User: The target is a DUF1292 domain-containing protein from Clostridiaceae, or possibly one domain of it: MKDKIYSFRNENGDLLSYIVKEQLSVNSNDYIIMTPEKNKSKIEVYKYNYDEDNEALELVDDEKTIKMLKTISKVM

The starting design is a 94-residue minibinder: MSEFEEALEEFIEELEEKIEEAGEDEKVKVDVEEFEEIGELYEEFFGEEPSIVFAIFKVMLEEHEEGGIAYLSKENARKLLKFVRMLLRKARRR

Predicted complex (target, then binder):
């Protein structure tokens, strides 16, 4: 039920497929935790925006942010 | 005005009203099929599949769904409203 597979193209046009594991909102920031379909042991965190007339999805690799999310997340 | 824009305006108006009427601890009811229809109209309007952010909101609705109706906190309903308002602004830029 919670394993949704979503695909999107990155800025290079590559099709990436992910399994959505968790969605979190922390300090007015929206995060989604996903695993690549081809490497289910790797957990990736993305920050998503939907401001004004734009939307964006950004990989989170900042150690401080990842550490904070690990204290809240049910899947990290 | 396009069919996509009309659907967005109706969805937004209804959602705004429901959010305003709900107390802070009351759930806001959102029709999941209506949101899915917006996704279909998005594809017709832009000629591409809806974004992963759209899919993220679809998952959120499905996780709170019972019998085709998603029961959202006011916080989540406000995020959905922000997202659909963004979609309408994006459509109007075209």
């Amino acid at each position: 039920m919670k394993d949704k597979i979503y695909s999107f193209r990155n800025e290079n046009g590559d099709l990436l497929s992910y399994i959505v594991k968790e969605q979190l909102s922390v300090n007015s920031n929206d995060y989604i935790i996903m695993t690549p379909e081809k490497n289910k042991s790797k957990i990736e965190v993305y920050k998503y925006n939907y401001d004004e007339d734009n939307e964006a999805l950004e990989l989170v690799d900042d150690e401080k942010t990842i550490k904070m999310l690990k204290t809240i997340s049910k899947v990290m | 005005m396009s069919e996509f824009e009309e659907a967005l305006e109706e969805f937004i108006e209804e959602l705004e009203e429901k959010i305003e009427e709900a107390g802070e601890d009351e759930k806001v009811k959102v029709d999941v099929e209506e949101f899915e229809e917006i996704g279909e109209l998005y594809e017709e309007f832009f000629g591409e599949e809806p974004s992963i952010v759209f899919a993220i909101f679809k998952v959120m609705l499905e996780e709170h769904e019972e019998g085709g109706i998603a029961y959202l906190s006011k916080e989540n309903a406000r995020k959905l409203l922000k997202f659909v308002r963004m979609l309408l602004r994006k459509a109007r830029r075209r």

Where do they meet?

Advisor: The binder lays its third and fourth helices across the target's strands. Helix 3 covers target Tyr6, Ile32, Tyr48 and Tyr50 and reaches Lys4. Helix 4 also meets target Tyr50, and sets positive side chains against Asp30 and an acidic stretch from Asp51 to Glu55. The structures and binding outcomes here are all predicted, and none is measured.

User: In the first round, does K82E/F83Y improve the binder's affinity?

Advisor: No, predicted affinity drops, so the start remains the baseline. On helix 4, binder Tyr83 keeps the phenylalanine's contact with target Tyr50 and adds a hydrogen bond to Glu55. But binder Glu82 loses the lysine's salt bridge to target Asp51. An acid beside that acidic stretch may be the cost, though the two changes aren't tested separately.

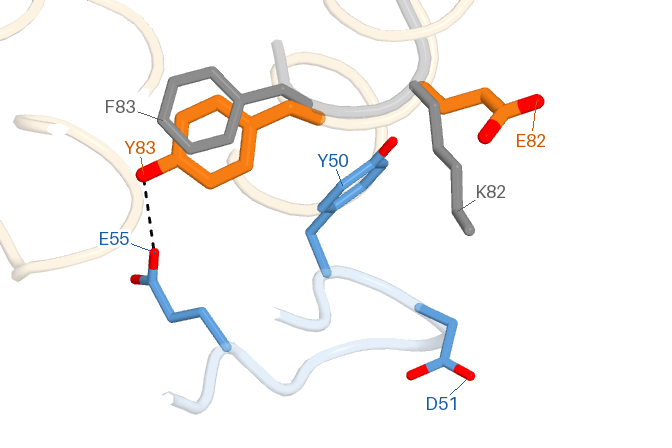
K82E/F83Y beside target Tyr50, Asp51 and Glu55, with old side chains gray, new ones orange and target residues blue. Dashes in these pictures mark polar contacts in a single prediction; only those that persist from model to model count as bonds in the text.

User: Can the V59F variant out-bind the baseline?

Advisor: Yes, it is predicted to, and V59F carries forward. On helix 3, binder Val59 rests against target Lys4 and Tyr6, whereas Phe59 reaches target Val20. The larger ring probably covers nonpolar surface that valine is too short to use.

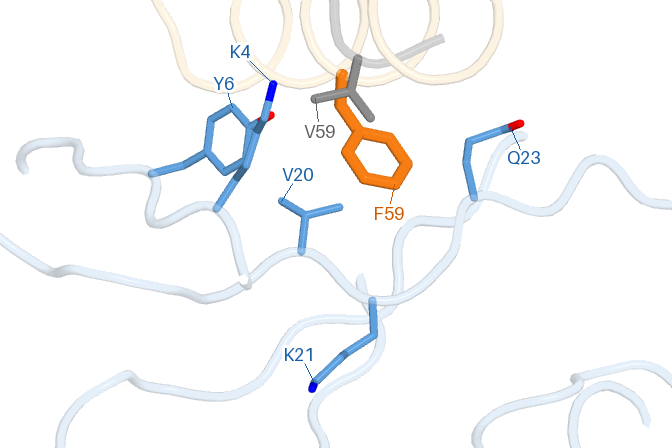
V59F among target Lys4, Tyr6, Val20, Lys21 and Gln23.

User: What would you expect V53I/M86I to do to binding strength?

Advisor: Probably strengthen it, according to the predictions, so both join the baseline. Binder Ile53 keeps valine's contacts with target Tyr48, Tyr50 and Glu55, with an extra carbon to bury. Binder Met86 stretches along target Tyr50 and Glu52 through Glu55, while the more compact Ile86 sits on target Asp51 and Glu52. Binder Lys79 and Lys82 also gain backbone-mediated hydrogen bonds with target Tyr50. A closer fit around that tyrosine is plausible, but neither change can take sole credit.

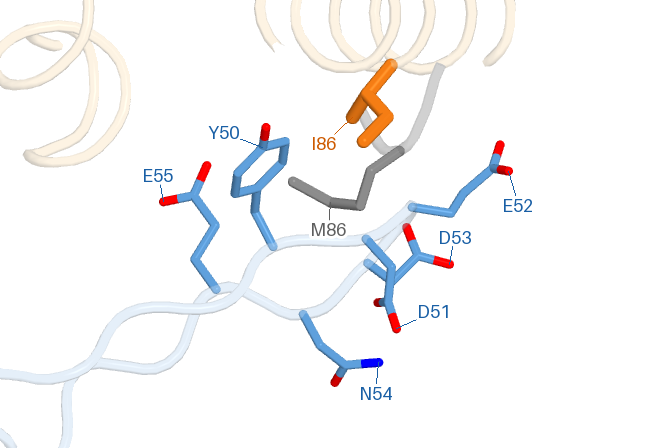
M86I along the target stretch from Tyr50 to Glu55.

User: Would I56T help or hurt the interaction?

Advisor: Hurt, and badly, in the predictions, so it is dropped. Binder Ile56, on helix 3, nestles against target Ile32 and Tyr48. With threonine, no reliable bound arrangement emerges. A smaller side chain carrying a hydroxyl probably suits this hydrophobic patch poorly.

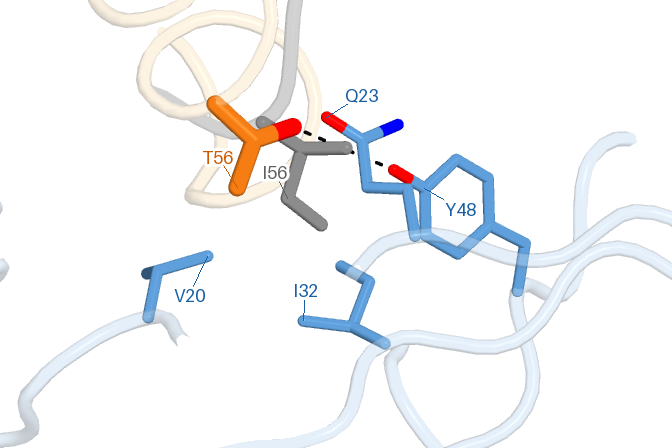
I56T with target Val20, Gln23, Ile32 and Tyr48.

User: Does R89H improve affinity?

Advisor: No, computed affinity is about steady, and the baseline keeps arginine. Binder Arg89, on helix 4, touches target Glu52 and forms a salt bridge with it. Histidine keeps the contact without the bridge, suggesting that this particular charge pair adds little.

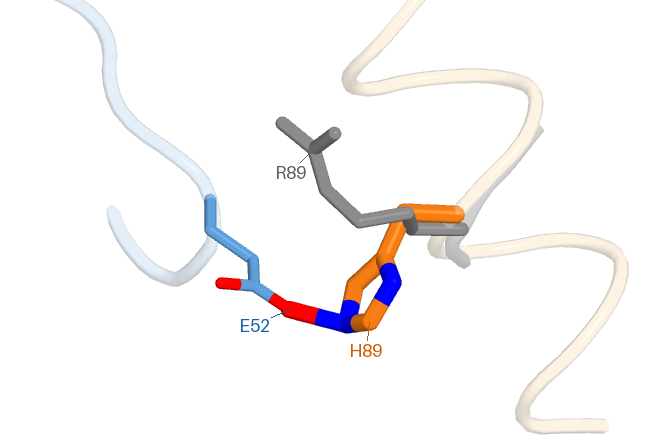
R89H next to target Glu52.

User: Can K79L out-bind the baseline?

Advisor: No, it is predicted to fall far short, so lysine stays. Binder Lys79, on helix 4, has a hydrogen bond to target Ser25, a salt bridge to Asp30 and a backbone hydrogen bond with Tyr50. The leucine variant cannot be placed on the target with confidence, plausibly because its side chain offers neither a charge nor a hydrogen bond donor.

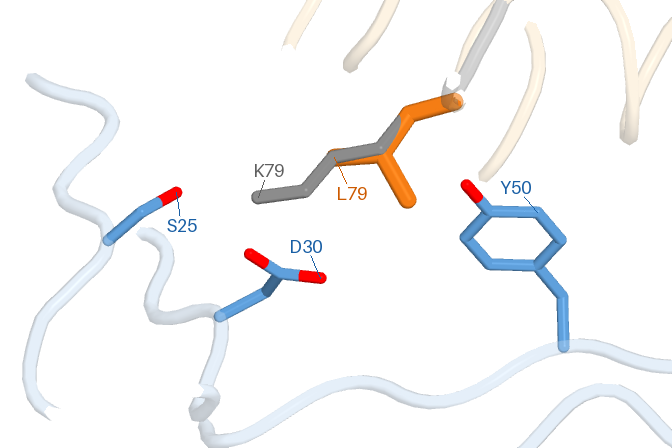
K79L laid onto the earlier design's pose, with target Ser25, Asp30 and Tyr50.

User: What should I53V/E62L do to binding, if anything?

Advisor: It is expected to weaken it greatly, and neither change is kept. Back at valine, binder position 53 still touches target Tyr50 and Glu55 but loses Tyr48. Binder Leu62 gives up glutamate's salt bridge to target Lys4 and finds no lasting partner. Binder Glu63 picks up that lysine, but Phe59 leaves target Lys21, Glu22 and Gln23. Lost packing and rearranged charge pairing could both contribute.

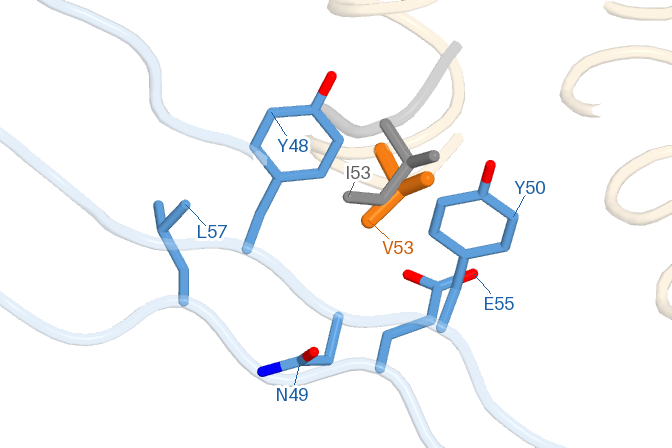
I53V near target Tyr48, Tyr50 and Glu55.

User: Would I86Y help or hurt?

Advisor: Hurt, as modelled, so the baseline stands. Binder Ile86 lies on target Asp51 and Glu52, while tyrosine moves to Asp53, Asn54 and Glu55, hydrogen bonding to the last. Meanwhile binder Lys82 loses its bond to the backbone of target Tyr50, and binder Arg89 trades its salt bridge with target Glu52 for a bond to the backbone. The bulky ring seems to unsettle its neighbours.

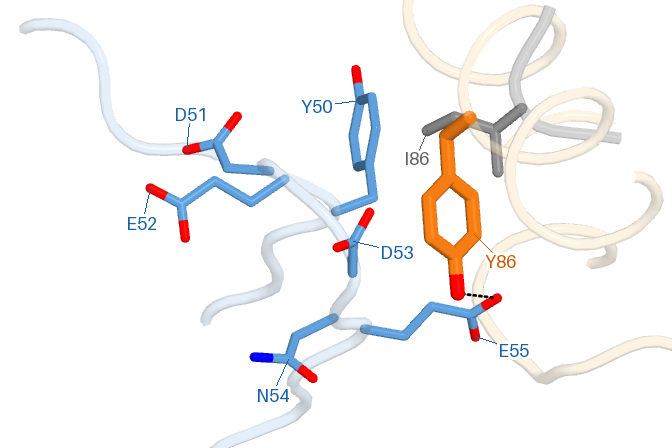
I86Y beside target residues Tyr50 through Glu55.

User: Does A55I/E62D raise affinity?

Advisor: Yes, predicted affinity improves, and this pair on helix 3 carries forward. Binder Ile55 meets target Tyr6 as alanine does, and binder Asp62 preserves the salt bridge to target Lys4. The new contact is between binder Met60 and target Gln23. More hydrocarbon against the tyrosine may help, as may the shorter acid, but this round cannot separate them.

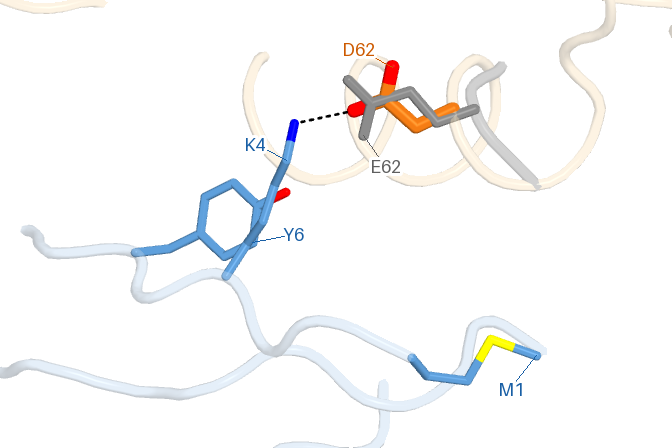
E62D with target Met1, Lys4 and Tyr6.

User: Can S51G/F57R bind better than the baseline?

Advisor: No, it falls far short in the predictions and is set aside. Binder Ser51, in the loop before helix 3, hydrogen bonds to target Glu55, and binder Phe57 leans on target Tyr50. The variant has no trustworthy docked structure. Glycine removes the hydroxyl and may loosen the loop, while arginine replaces an aromatic ring with a charge. Either could be responsible.

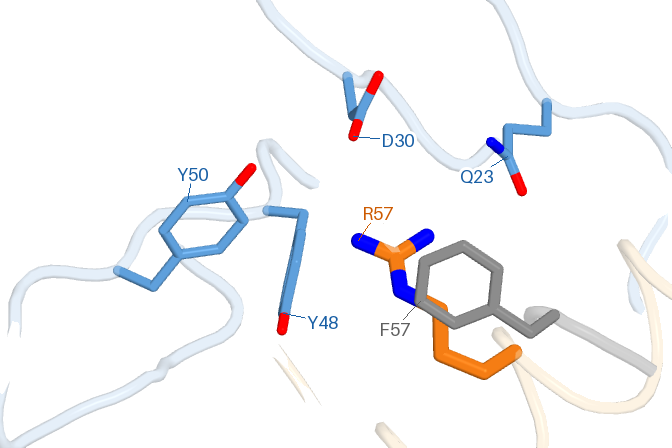
F57R near target Gln23, Asp30, Tyr48 and Tyr50.

User: What would you expect from I86R?

Advisor: Much weaker predicted binding, so isoleucine stays. In this baseline, binder Ile86 touches target Tyr50, Asp51 and Glu52. Arginine exchanges Tyr50 for Asp53 and bonds to the Glu52 backbone, yet forms no salt bridge with these target acids. Binder Lys79 and Lys82 both lose their hydrogen bonds with target Tyr50. As with tyrosine, a large side chain here appears to disturb how helix 4 sits.

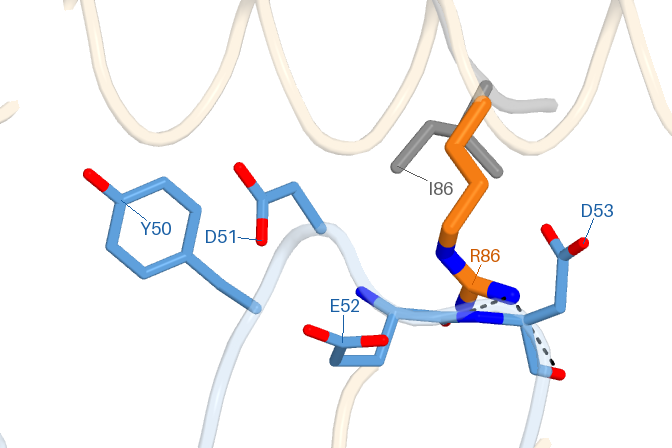
I86R against target Tyr50, Asp51, Glu52 and Asp53.

User: Would F59L/D62N help or hurt the interaction?

Advisor: It is predicted to hurt severely, and both are discarded. Binder Phe59 spans target Val20 through Gln23, whereas leucine touches only target Met1 and Glu22. Binder Asn62 also meets target Met1 but lacks aspartate's salt bridge to Lys4. Binder Ile55 and Ile56 gain contacts, which apparently do not make up for losing the ring and the charge together.

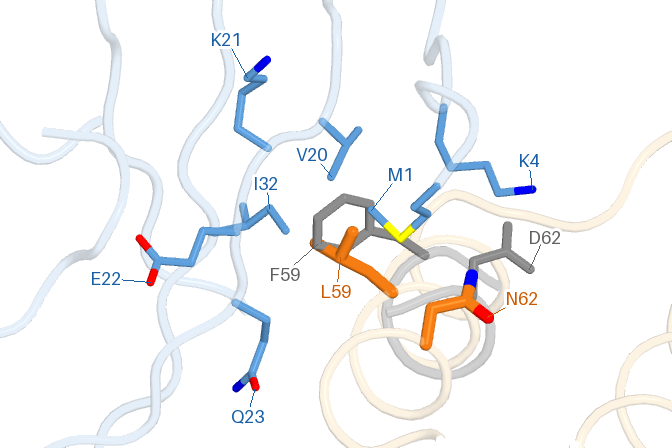
F59L/D62N with target Met1, Lys4 and Val20 through Gln23.

User: Does I53G/F59T improve affinity for the target?

Advisor: No, modelled affinity drops sharply, leaving the baseline unchanged. Binder Gly53 makes a backbone hydrogen bond with target Glu55 but loses isoleucine's packing against Tyr48 and Tyr50. Binder Thr59 hydrogen bonds to target Lys4 and Gln23 while giving up Val20, Lys21 and Glu22. The new polar bonds, which compete with water, probably cannot repay the lost burial.

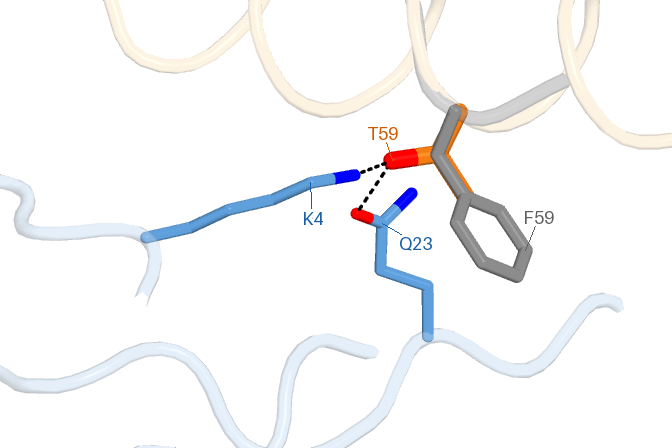
F59T with target Lys4 and Gln23, the old binder laid onto the new pose.

User: Can the K58L variant out-bind the baseline?

Advisor: Yes, the predictions say it can, and it becomes the baseline. Binder Lys58, on helix 3, holds its positive charge close to that of target Lys4. Leucine instead rests against that lysine. This likely removes a repulsion and adds nonpolar contact in one step.

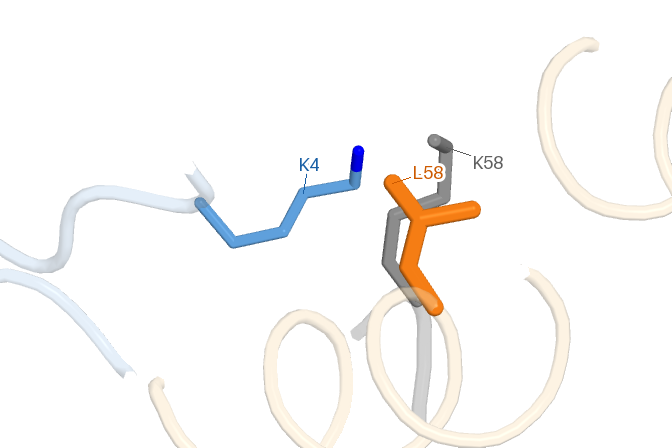
K58L beside target Lys4.

User: What is K82I likely to do to binding strength?

Advisor: Weaken it, by prediction, so it is not adopted. Binder Lys82 lies along target Tyr50 and hydrogen bonds to its backbone. Isoleucine only grazes that residue, presumably because it is shorter and has no amine to make the bond.

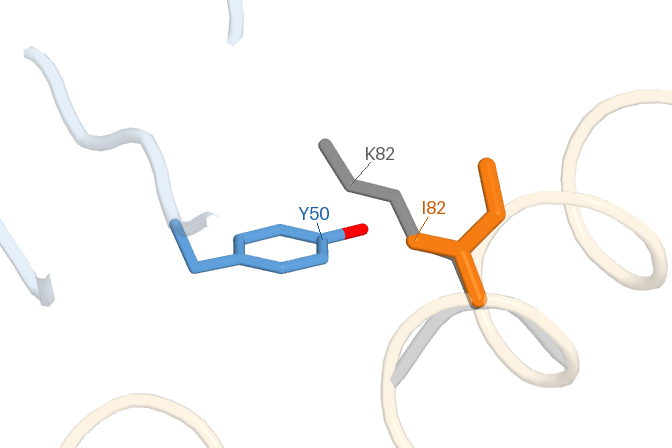
K82I next to target Tyr50.

User: Would I52Y help or hurt?

Advisor: Hurt a great deal, as computed, so isoleucine remains. Binder Ile52, early in helix 3, fits against target Tyr6 and Leu57. Tyrosine keeps both, adds target Glu55 and hydrogen bonds to the backbone of Ala56 and Leu57. These contacts don't explain the loss.

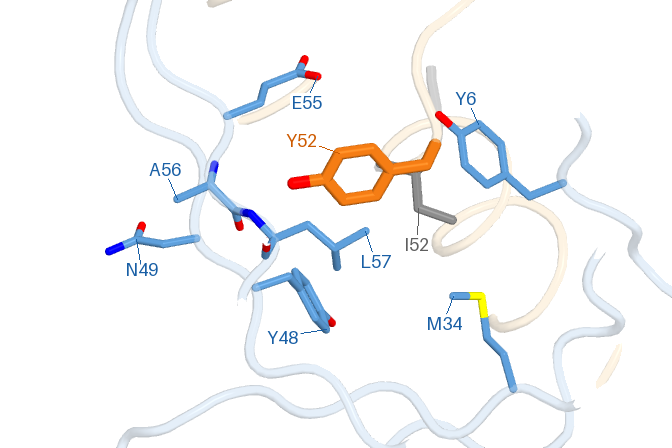
I52Y among target Tyr6, Glu55, Ala56 and Leu57.

User: Does I53R/K79V improve affinity?

Advisor: No, predicted affinity falls steeply, and neither is kept. No dependable complex is modelled, so only the old contacts offer clues. Arginine puts a charge where binder Ile53 meets target Tyr48 and Tyr50, and valine cannot reproduce binder Lys79's links to target Ser25 and Asp30. The K79L round suggests that losing this lysine could be enough.

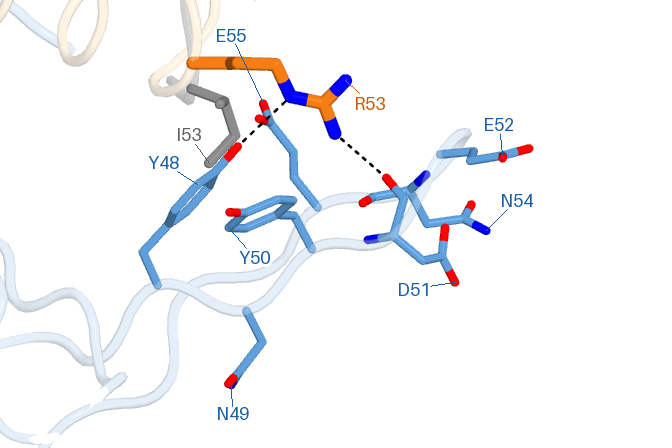
I53R near target Tyr48, Tyr50 and Glu55.

User: Which design comes out best overall?

Advisor: The one carrying V53I/A55I/K58L/V59F/E62D/M86I. It has a confidently modelled interface and is predicted to bind far better than the start. Its sequence is: MSEFEEALEEFIEELEEKIEEAGEDEKVKVDVEEFEEIGELYEEFFGEEPSIIFIIFLFMLDEHEEGGIAYLSKENARKLLKFVRILLRKARRR

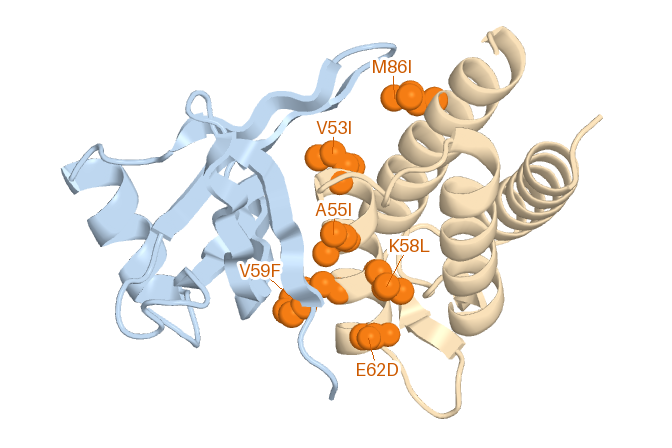
The whole final complex, with the target pale blue, the binder pale orange and side chains that differ from the start as orange spheres.

User: What does this target want from a binder?

Advisor: The predictions favor a hydrophobic face on helix 3. Binder Ile52, Ile53, Ile55, Ile56 and Phe57 cover the target's tyrosines and nearby aliphatic residues, while an aromatic ring at binder position 59 spans target Val20 through Gln23. Beside target Lys4, they favor leucine over lysine at binder position 58, and probably an acid at 62. The evidence for positions 53, 55, 57 and 62 comes only from paired changes.

On helix 4, they favor lysine at 79 for target Ser25 and Asp30, lysine at 82 for the backbone of target Tyr50, and a compact hydrophobic residue at 86. The salt bridge from binder position 89 looks dispensable.

They disfavor small or polar replacements on the hydrophobic face, tyrosine at binder position 52, aliphatic residues at 79 or 82, and tyrosine or arginine at 86. Several variants gain hydrogen bonds yet are predicted to bind worse, so a new bond has to be weighed against what it displaces.